# Side-chain replacements in a nanobody against a head-tail adaptor protein

The site on this head-tail adaptor protein from Lachnospiraceae posed a problem of mixed chemistry. Its strands and loops set isoleucines and leucines beside glutamates and an aspartate. A binder had to cover nonpolar surface without stripping water from carboxylates that would then be left unpartnered.

Target sequence: MRAIPKSFLIHEAILLQEVPGEWGAESLEIIAELKRIRIEPSSKLVRDKNNVEWQLLAVMFFDCRNSSPRDFEFKEDQIVDFHGLKHRIVSIEPLYDNKKLHHCEIGMVRYAGKSDNQNRQGGRGGEHQNGWR

Starting nanobody (VHH): QVQLQESGGGLVQAGGSLRLSCAASGNIFNIEVMGWYRQAPGKEREFVASITRSGFTLYADSVKGRFTISRDNAKNTVYLQMNSLKPEDTAVYYCAVLDRYRLGRFGEGGYWGQGTQVTVSS

Structure prediction before any mutation:
Amino acid sequence: MRAIPKSFLIHEAILLQEVPGEWGAESLEIIAELKRIRIEPSSKLVRDKNNVEWQLLAVMFFDCRNSSPRDFEFKEDQIVDFHGLKHRIVSIEPLYDNKKLHHCEIGMVRYAGKSDNQNRQGGRGGEHQNGWR
Amino acid sequence: QVQLQESGGGLVQAGGSLRLSCAASGNIFNIEVMGWYRQAPGKEREFVASITRSGFTLYADSVKGRFTISRDNAKNTVYLQMNSLKPEDTAVYYCAVLDRYRLGRFGEGGYWGQGTQVTVSS
């Protein structure tokens, strides 16, 4: 199967993560600059690893061959800043072709920071994971 | 594989300005994010500002409006213009970079300089 064409992958975004901040506030740290991606609106319903249901705001397409950075692994609760609008990753769908990863479809909702987590405390399971490896 | 050299620190009066520079050398083609952290005595190292290759910037709330980060990609150098300095800005300032093979938190996967002292007197 062919890679997602670069002509479709016209967007750039900033990948961020939450880290402990001053005075109990969350702060953000840049993880990567995402290039040759595609972000599209979505209203799809998904469930996270803790069985919490989300209505997506957007889906990001990340192609293993044409998108940057290469050999990259997304994690739930990472933040995607697209033109100043911040999104939280709530689902990661890897799509394979002949046992080889072809691309990822990344489900995202609006980022509201700490208050977002508190508002959904009963449905969310736990700590954000920050595992680059 | 990456060496960082900070400069521009020193002693300055409250309300004054300093400009920090950090030049990267070595295997510099992989550098994606450059930034500044600071550490005051007895405190944990804290984020100050960062900038991507394309110029996207992020600042700690405590320095927004007073500090400006910029980057010269041709020189692989990051700058921090610090205006309206306060005594609480006194710290060792560290340059940090995150390359594409160490994508993640600066403190876990990046390269660090040796630091430059900034002292703001009242």

All structures and outcomes described here were computed, and none was measured. Numbering is sequential along each chain and follows no antibody scheme. A script made each mutant from the reference, meaning the best design up to that point, and the two were then compared.

## L58F

Binder L58, in CDR2, lay against target L28, E29 and I30. Replacing it with phenylalanine decreased predicted affinity. The mutant had no reliable modelled pose, and the rigid ring may have been too bulky for this stretch of strand.

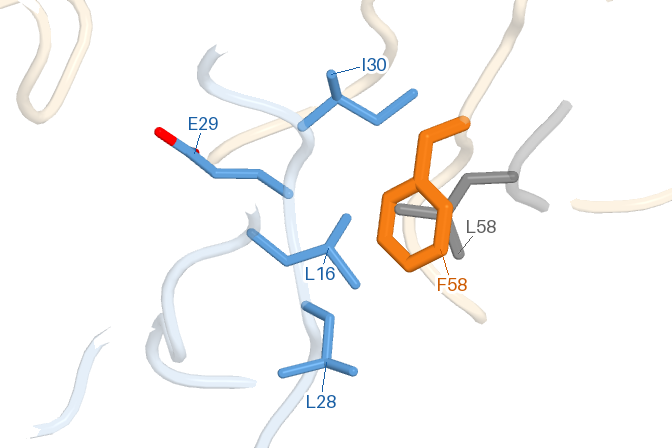
L58F, with the old side chain in gray, the new one in orange and target L16, L28, E29 and I30 in blue. Dashes in these pictures mark polar contacts in a single prediction; the text follows the consensus of the predictions, so the two can differ.

## T52L

In CDR2, T52 touched target I30 and hydrogen-bonded to target E33. Leucine here was predicted to be deleterious. The binding geometry was uncertain, but losing a small hydroxyl-bearing side chain beside a carboxylate was a plausible cost.

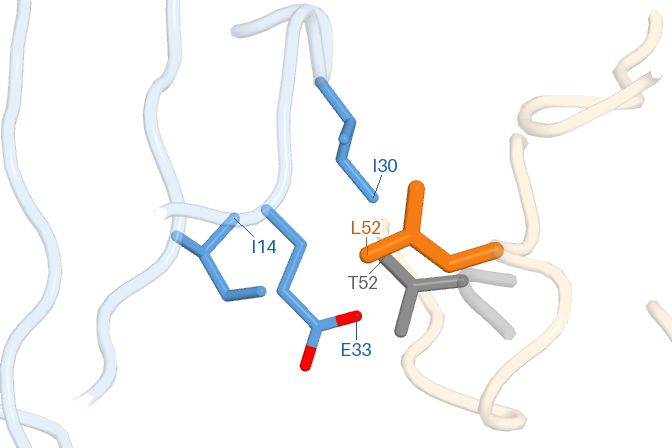
T52L beside target I14, I30 and E33.

## S54Y

The CDR2 serine S54 also hydrogen-bonded to target E33. The calculation strongly disfavored tyrosine and found no convincing placement for the mutant. Tyrosine retains a hydroxyl but carries it much farther from the backbone, probably too far to preserve that bond.

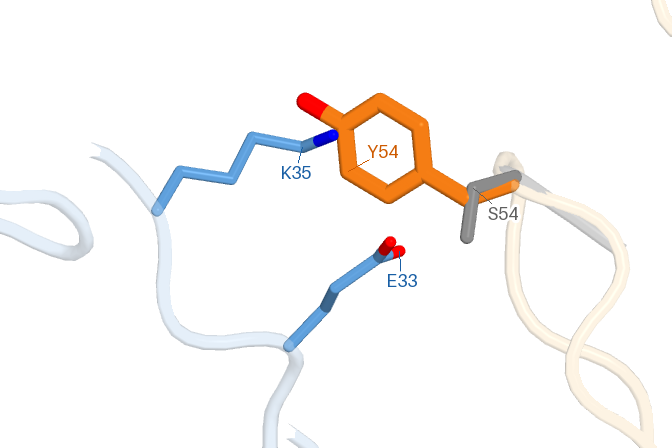
S54Y laid onto the earlier design's pose, near target E33 and K35.

## F56Y+T57A+L98V

F56 in CDR2 rested on target I14, I30 and D81, its neighbor T57 had no persistent contact, and L98 in CDR3 touched target I31. Together, the replacements increased predicted affinity, and this mutant became the reference.

In a shifted pose, Y56 kept the ring's contacts and added a hydrogen bond to target D81, while neither A57 nor V98 steadily engaged the target. Giving the aspartate a hydroxyl partner was an attractive explanation, although no replacement was tested alone.

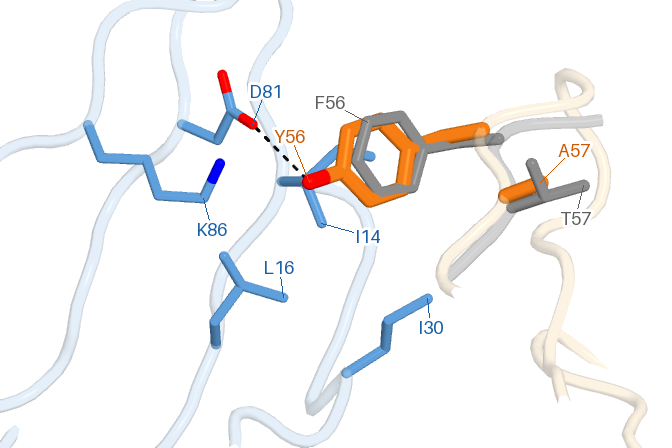
F56Y+T57A with target I14, L16, I30, D81 and K86.

## R105P

R105 in CDR3, initially against target Q17, now lay along target E29 and formed a salt bridge with it. With proline, predicted affinity decreased sharply, and no dependable complex emerged. Proline removes the charge and restricts the backbone, and either effect could have been responsible.

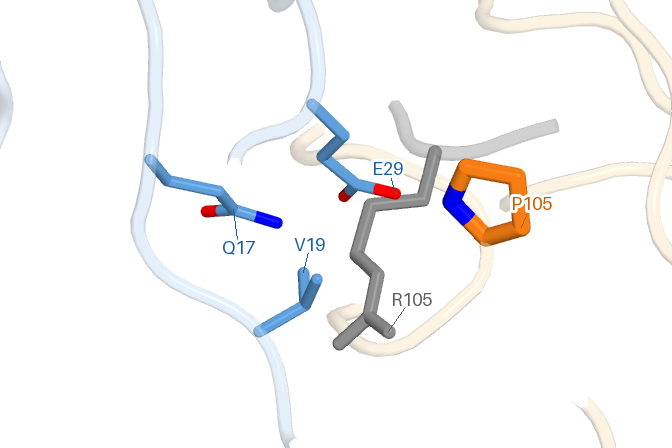
R105P near target Q17, V19 and E29.

## L58V

Binder L58 still spanned target L28, E29 and I30. Valine was disfavored by the calculation. It reached only target I30, the pose moved, and the backbone of binder S54 lost its hydrogen bond to target E33. The shorter side chain seemed to give up packing without compensation.

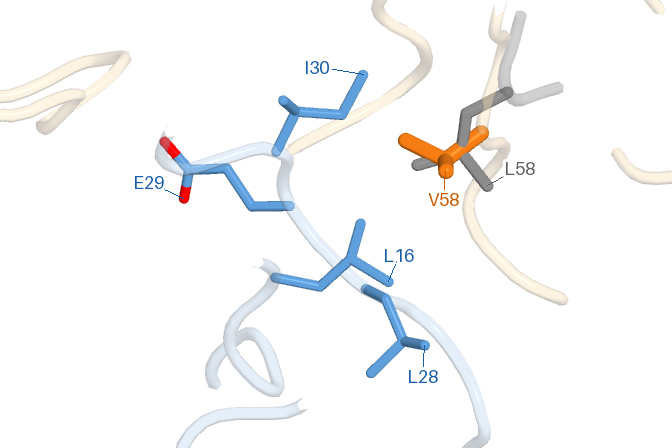
L58V facing target L16, L28, E29 and I30.

## S50M

S50 in CDR2 only grazed target I30. Methionine was predicted to be strongly deleterious. The mutant could not be placed with confidence, perhaps because this position had little room for a long side chain.

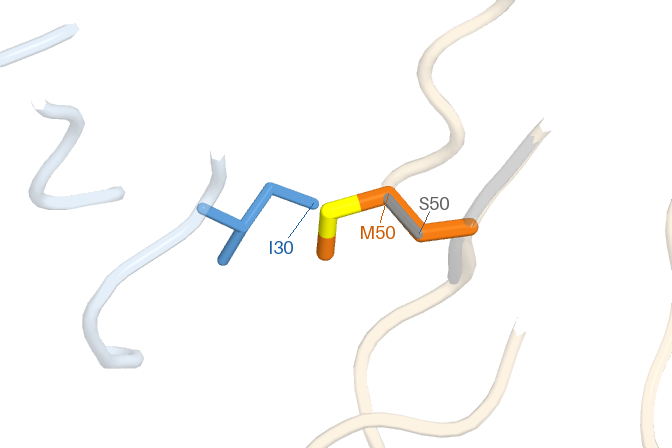
S50M superimposed on the earlier design's pose, beside target I30.

## Y56L

Binder Y56 covered target I14, I30 and D81 and hydrogen-bonded to the aspartate. Leucine brought a large decrease in predicted affinity and left the pose unresolved. Nonpolar bulk alone apparently could not stand in for the flat ring and its hydroxyl.

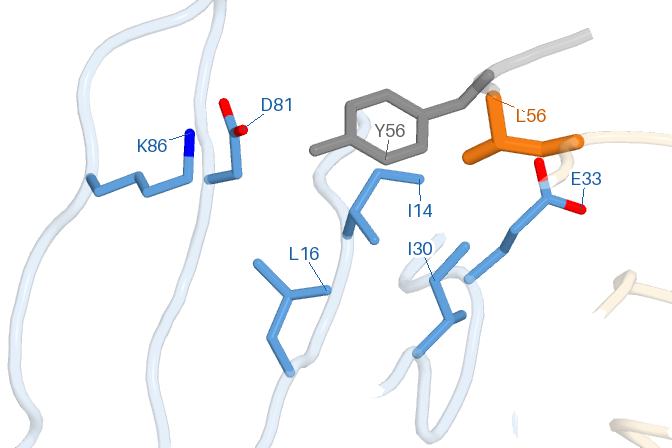
Y56L among target I14, I30, D81 and their neighbors.

## S54I

In this reference, binder S54 bonded to target E33 through both its backbone and its side chain. Isoleucine was heavily disfavored, and no trustworthy binding mode was found. As with tyrosine, a bulky group probably disrupted a close polar contact.

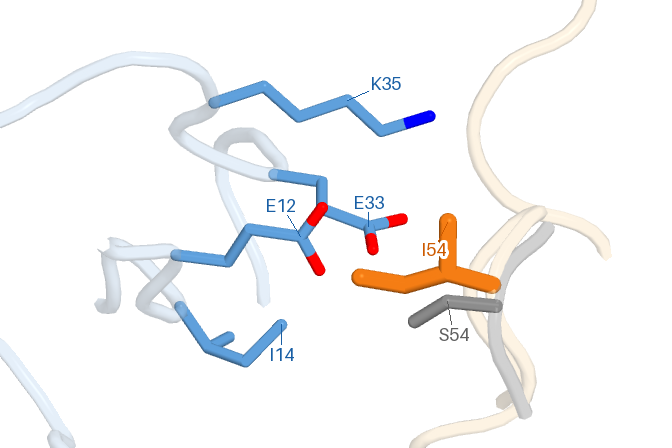
S54I laid onto the earlier design's pose, with target E12, I14, E33 and K35.

## T52R+R53Y+F106D

Binder T52 touched target I30, and binder R53 brushed target E33. In CDR3, F106 lay against target E29 and made a backbone hydrogen bond to it. The combination was predicted to be highly deleterious and gave no reliable pose. Crowding in CDR2 or a new negative charge near target E29 could have contributed, but the effects were inseparable.

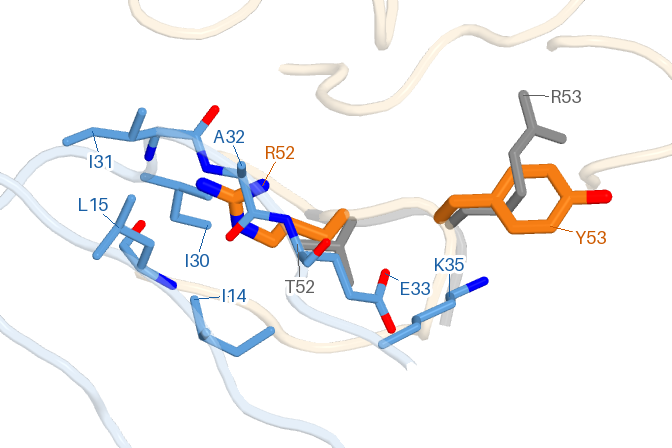
T52R+R53Y overlaid on the earlier design's pose, around target I14, I30 and E33.

## Y56I

Isoleucine replaced binder Y56, the ring that met target I14, I30 and D81. Predicted affinity decreased, and the placement was uncertain. Like leucine, isoleucine offers neither an aromatic face nor a donor for the aspartate, which likely mattered.

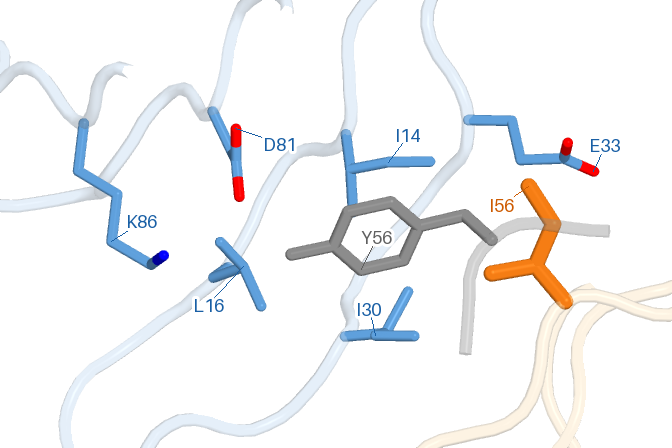
Y56I with target I14, I30, D81 and nearby residues.

## G107R

G107 in CDR3 had no lasting contact with the target. Arginine was predicted to be beneficial and was carried forward.

R107 made no steady contact in this model either, but the pose shifted and the backbone of binder G104 gained a hydrogen bond to target Q17. The benefit may have been indirect, since replacing a flexible glycine can change a loop's preferred shape.

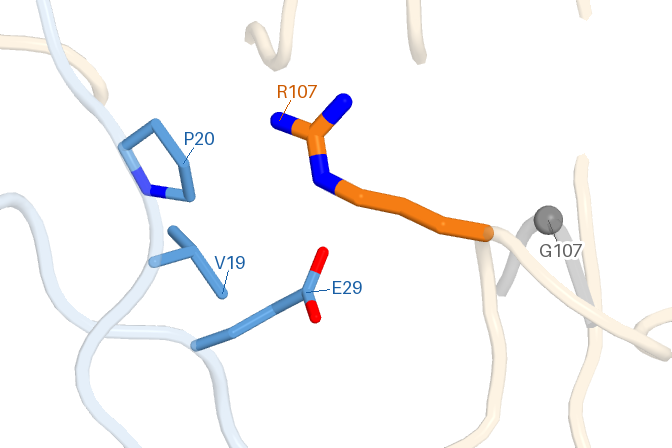
G107R near target V19, P20 and E29.

## L58A

Binder L58 again sat across target L28, E29 and I30. The calculation favored alanine, making this mutant the reference.

A58 touched only target I30, and binder T52 lost a hydrogen bond to target E33. In the framework, however, F47 gained contact with target V19 and E29, and D61 hydrogen-bonded to the backbone of target E26. A methyl group may have let the framework settle closer, where branched valine or bulky phenylalanine would not. Those replacements were tested on earlier references, so the comparison was imperfect.

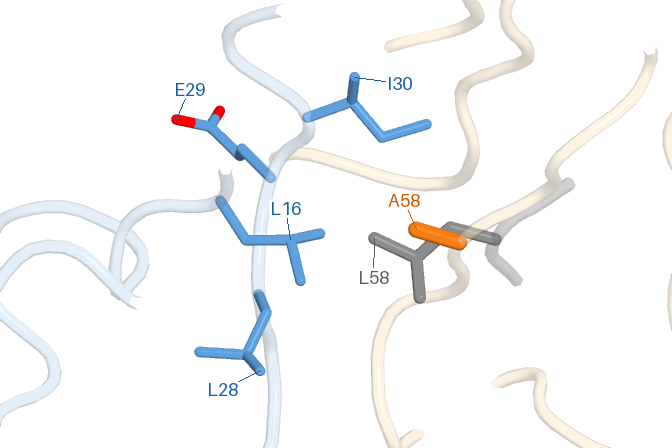
L58A opposite target L16, L28, E29 and I30.

## T52E+Y56M+R107N

Binder T52 contacted target I30 and E33, and binder Y56 held its place on target I14, I30 and D81. R107 of CDR3 now touched target P20 and formed a salt bridge with target E29. Replacing all three decreased predicted affinity steeply, leaving no well-defined complex. An acid beside target E33, the missing ring and the lost positive charge were all possible causes.

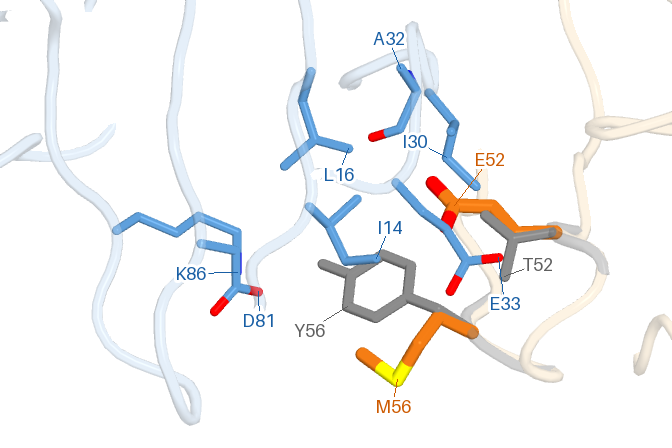
T52E+Y56M laid onto the earlier design's pose, around target I14, I30, E33 and D81.

## F106M

By this stage, binder F106 made only glancing contact with target I30. Methionine increased predicted affinity and was kept in the reference. M106 had no consistent partner on the target, so the contacts did not explain the gain.

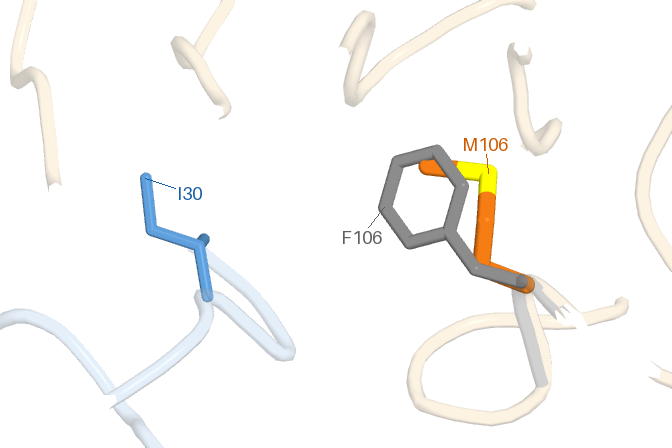
F106M beside target I30.

## N30D+T52L+L103P

Binder N30, in CDR1, had no stable contact, while binder T52 met target I30 and E33. L103 in CDR3 nestled against target I31, A32, P69 and F72. This set of replacements was disfavored.

Binder D30 remained unengaged, and binder L52 added target I14 to the threonine's contacts, but P103 retained only target P69 and F72. Hydrogen bonds from binder S54 to target E33 and from the binder G104 backbone to target Q17 disappeared. These losses may have outweighed the added packing, and T52L alone had already been disfavored in the starting design.

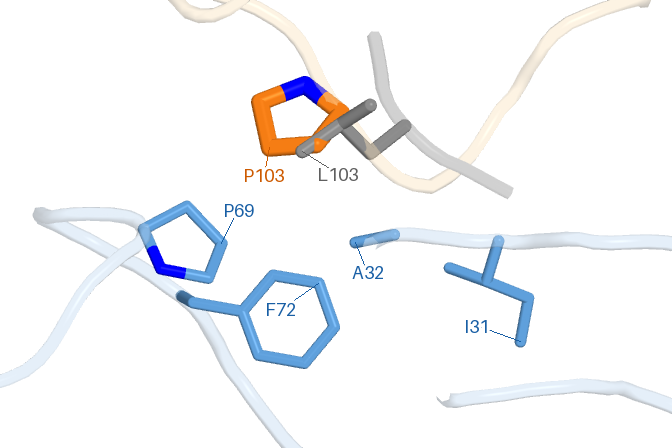
L103P with target I31, A32, P69 and F72.

## Y56R

Arginine took the place of binder Y56, which lay over target I14 and I30 and bonded to target D81. It was predicted to be severely deleterious.

R56 touched only target I14 and formed no salt bridge with the aspartate. Binder D61 lost its backbone hydrogen bond to target S27, and a like-charge approach between binder E32 and target E33 also vanished. Complementary charge seemed a poor substitute for the ring's fit.

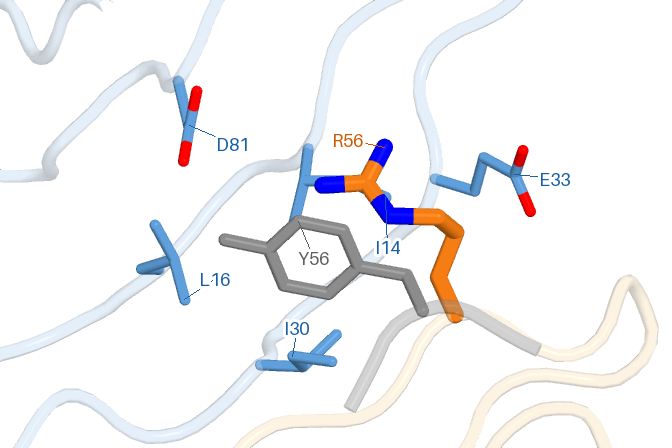
R56 of Y56R near target I14, L16, I30, E33 and D81.

## I51Y

I51 in CDR2 scarcely reached target I30. Tyrosine greatly decreased predicted affinity. Its own contact stayed marginal, but binder F47 left target V19, binder L103 left target I31, and binder G104 lost its backbone bond to target Q17. This position usually points into the nanobody fold, so the larger ring may have distorted the binding surface from behind.

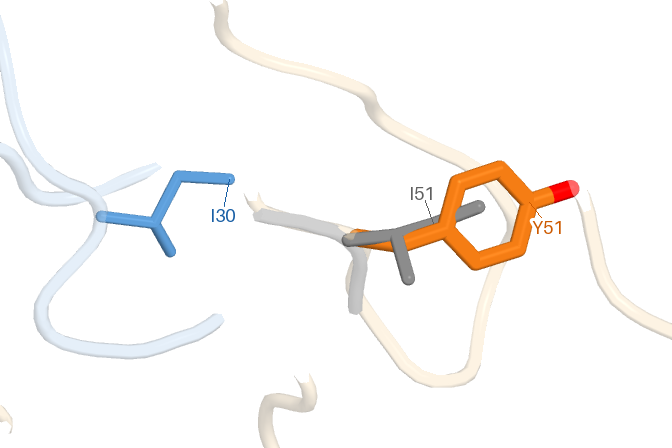
I51Y with target I30.

## F56Y+T57A+L58A+L98V+F106M+G107R

The best design overall was the reference established by F106M. It carried these six replacements, had a confidently modelled interface and was strongly favored over the starting nanobody.

Final sequence: QVQLQESGGGLVQAGGSLRLSCAASGNIFNIEVMGWYRQAPGKEREFVASITRSGYAAYADSVKGRFTISRDNAKNTVYLQMNSLKPEDTAVYYCAVVDRYRLGRMREGGYWGQGTQVTVSS

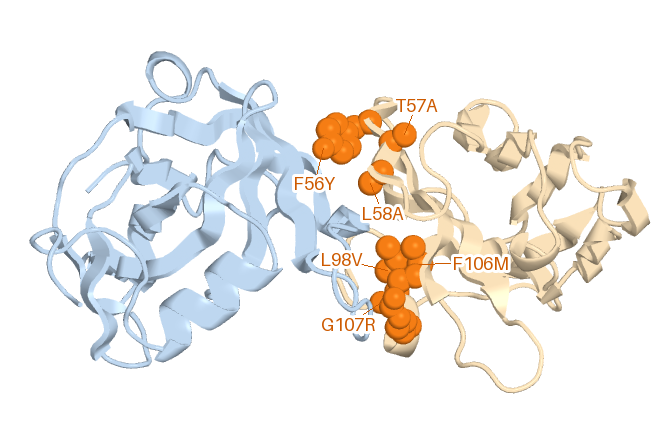
The whole final complex, with the target in pale blue, the binder in pale orange and side chains that differ from the start as orange spheres.

The predictions favored a CDR2 fitted closely around target I30, supported by V33 of CDR1. They preferred tyrosine at binder position 56, covering target I14 and I30 while bonding to target D81, and small hydroxyl residues at binder positions 52 and 54 beside target E33. Alanine was preferred at binder position 58, with framework Y37 and F47 meeting target E29 and framework D61 reaching target E26 and S27.

In CDR3, the favored design placed leucine at 103 on the nonpolar patch of target I31, A32, P69 and F72, the G104 backbone on target Q17, and arginine at 107 by target E29. The calculations argued against bulky replacements at binder positions 50, 51, 52 and 54, phenylalanine or valine at 58, aliphatic or basic side chains at 56, and proline at 105.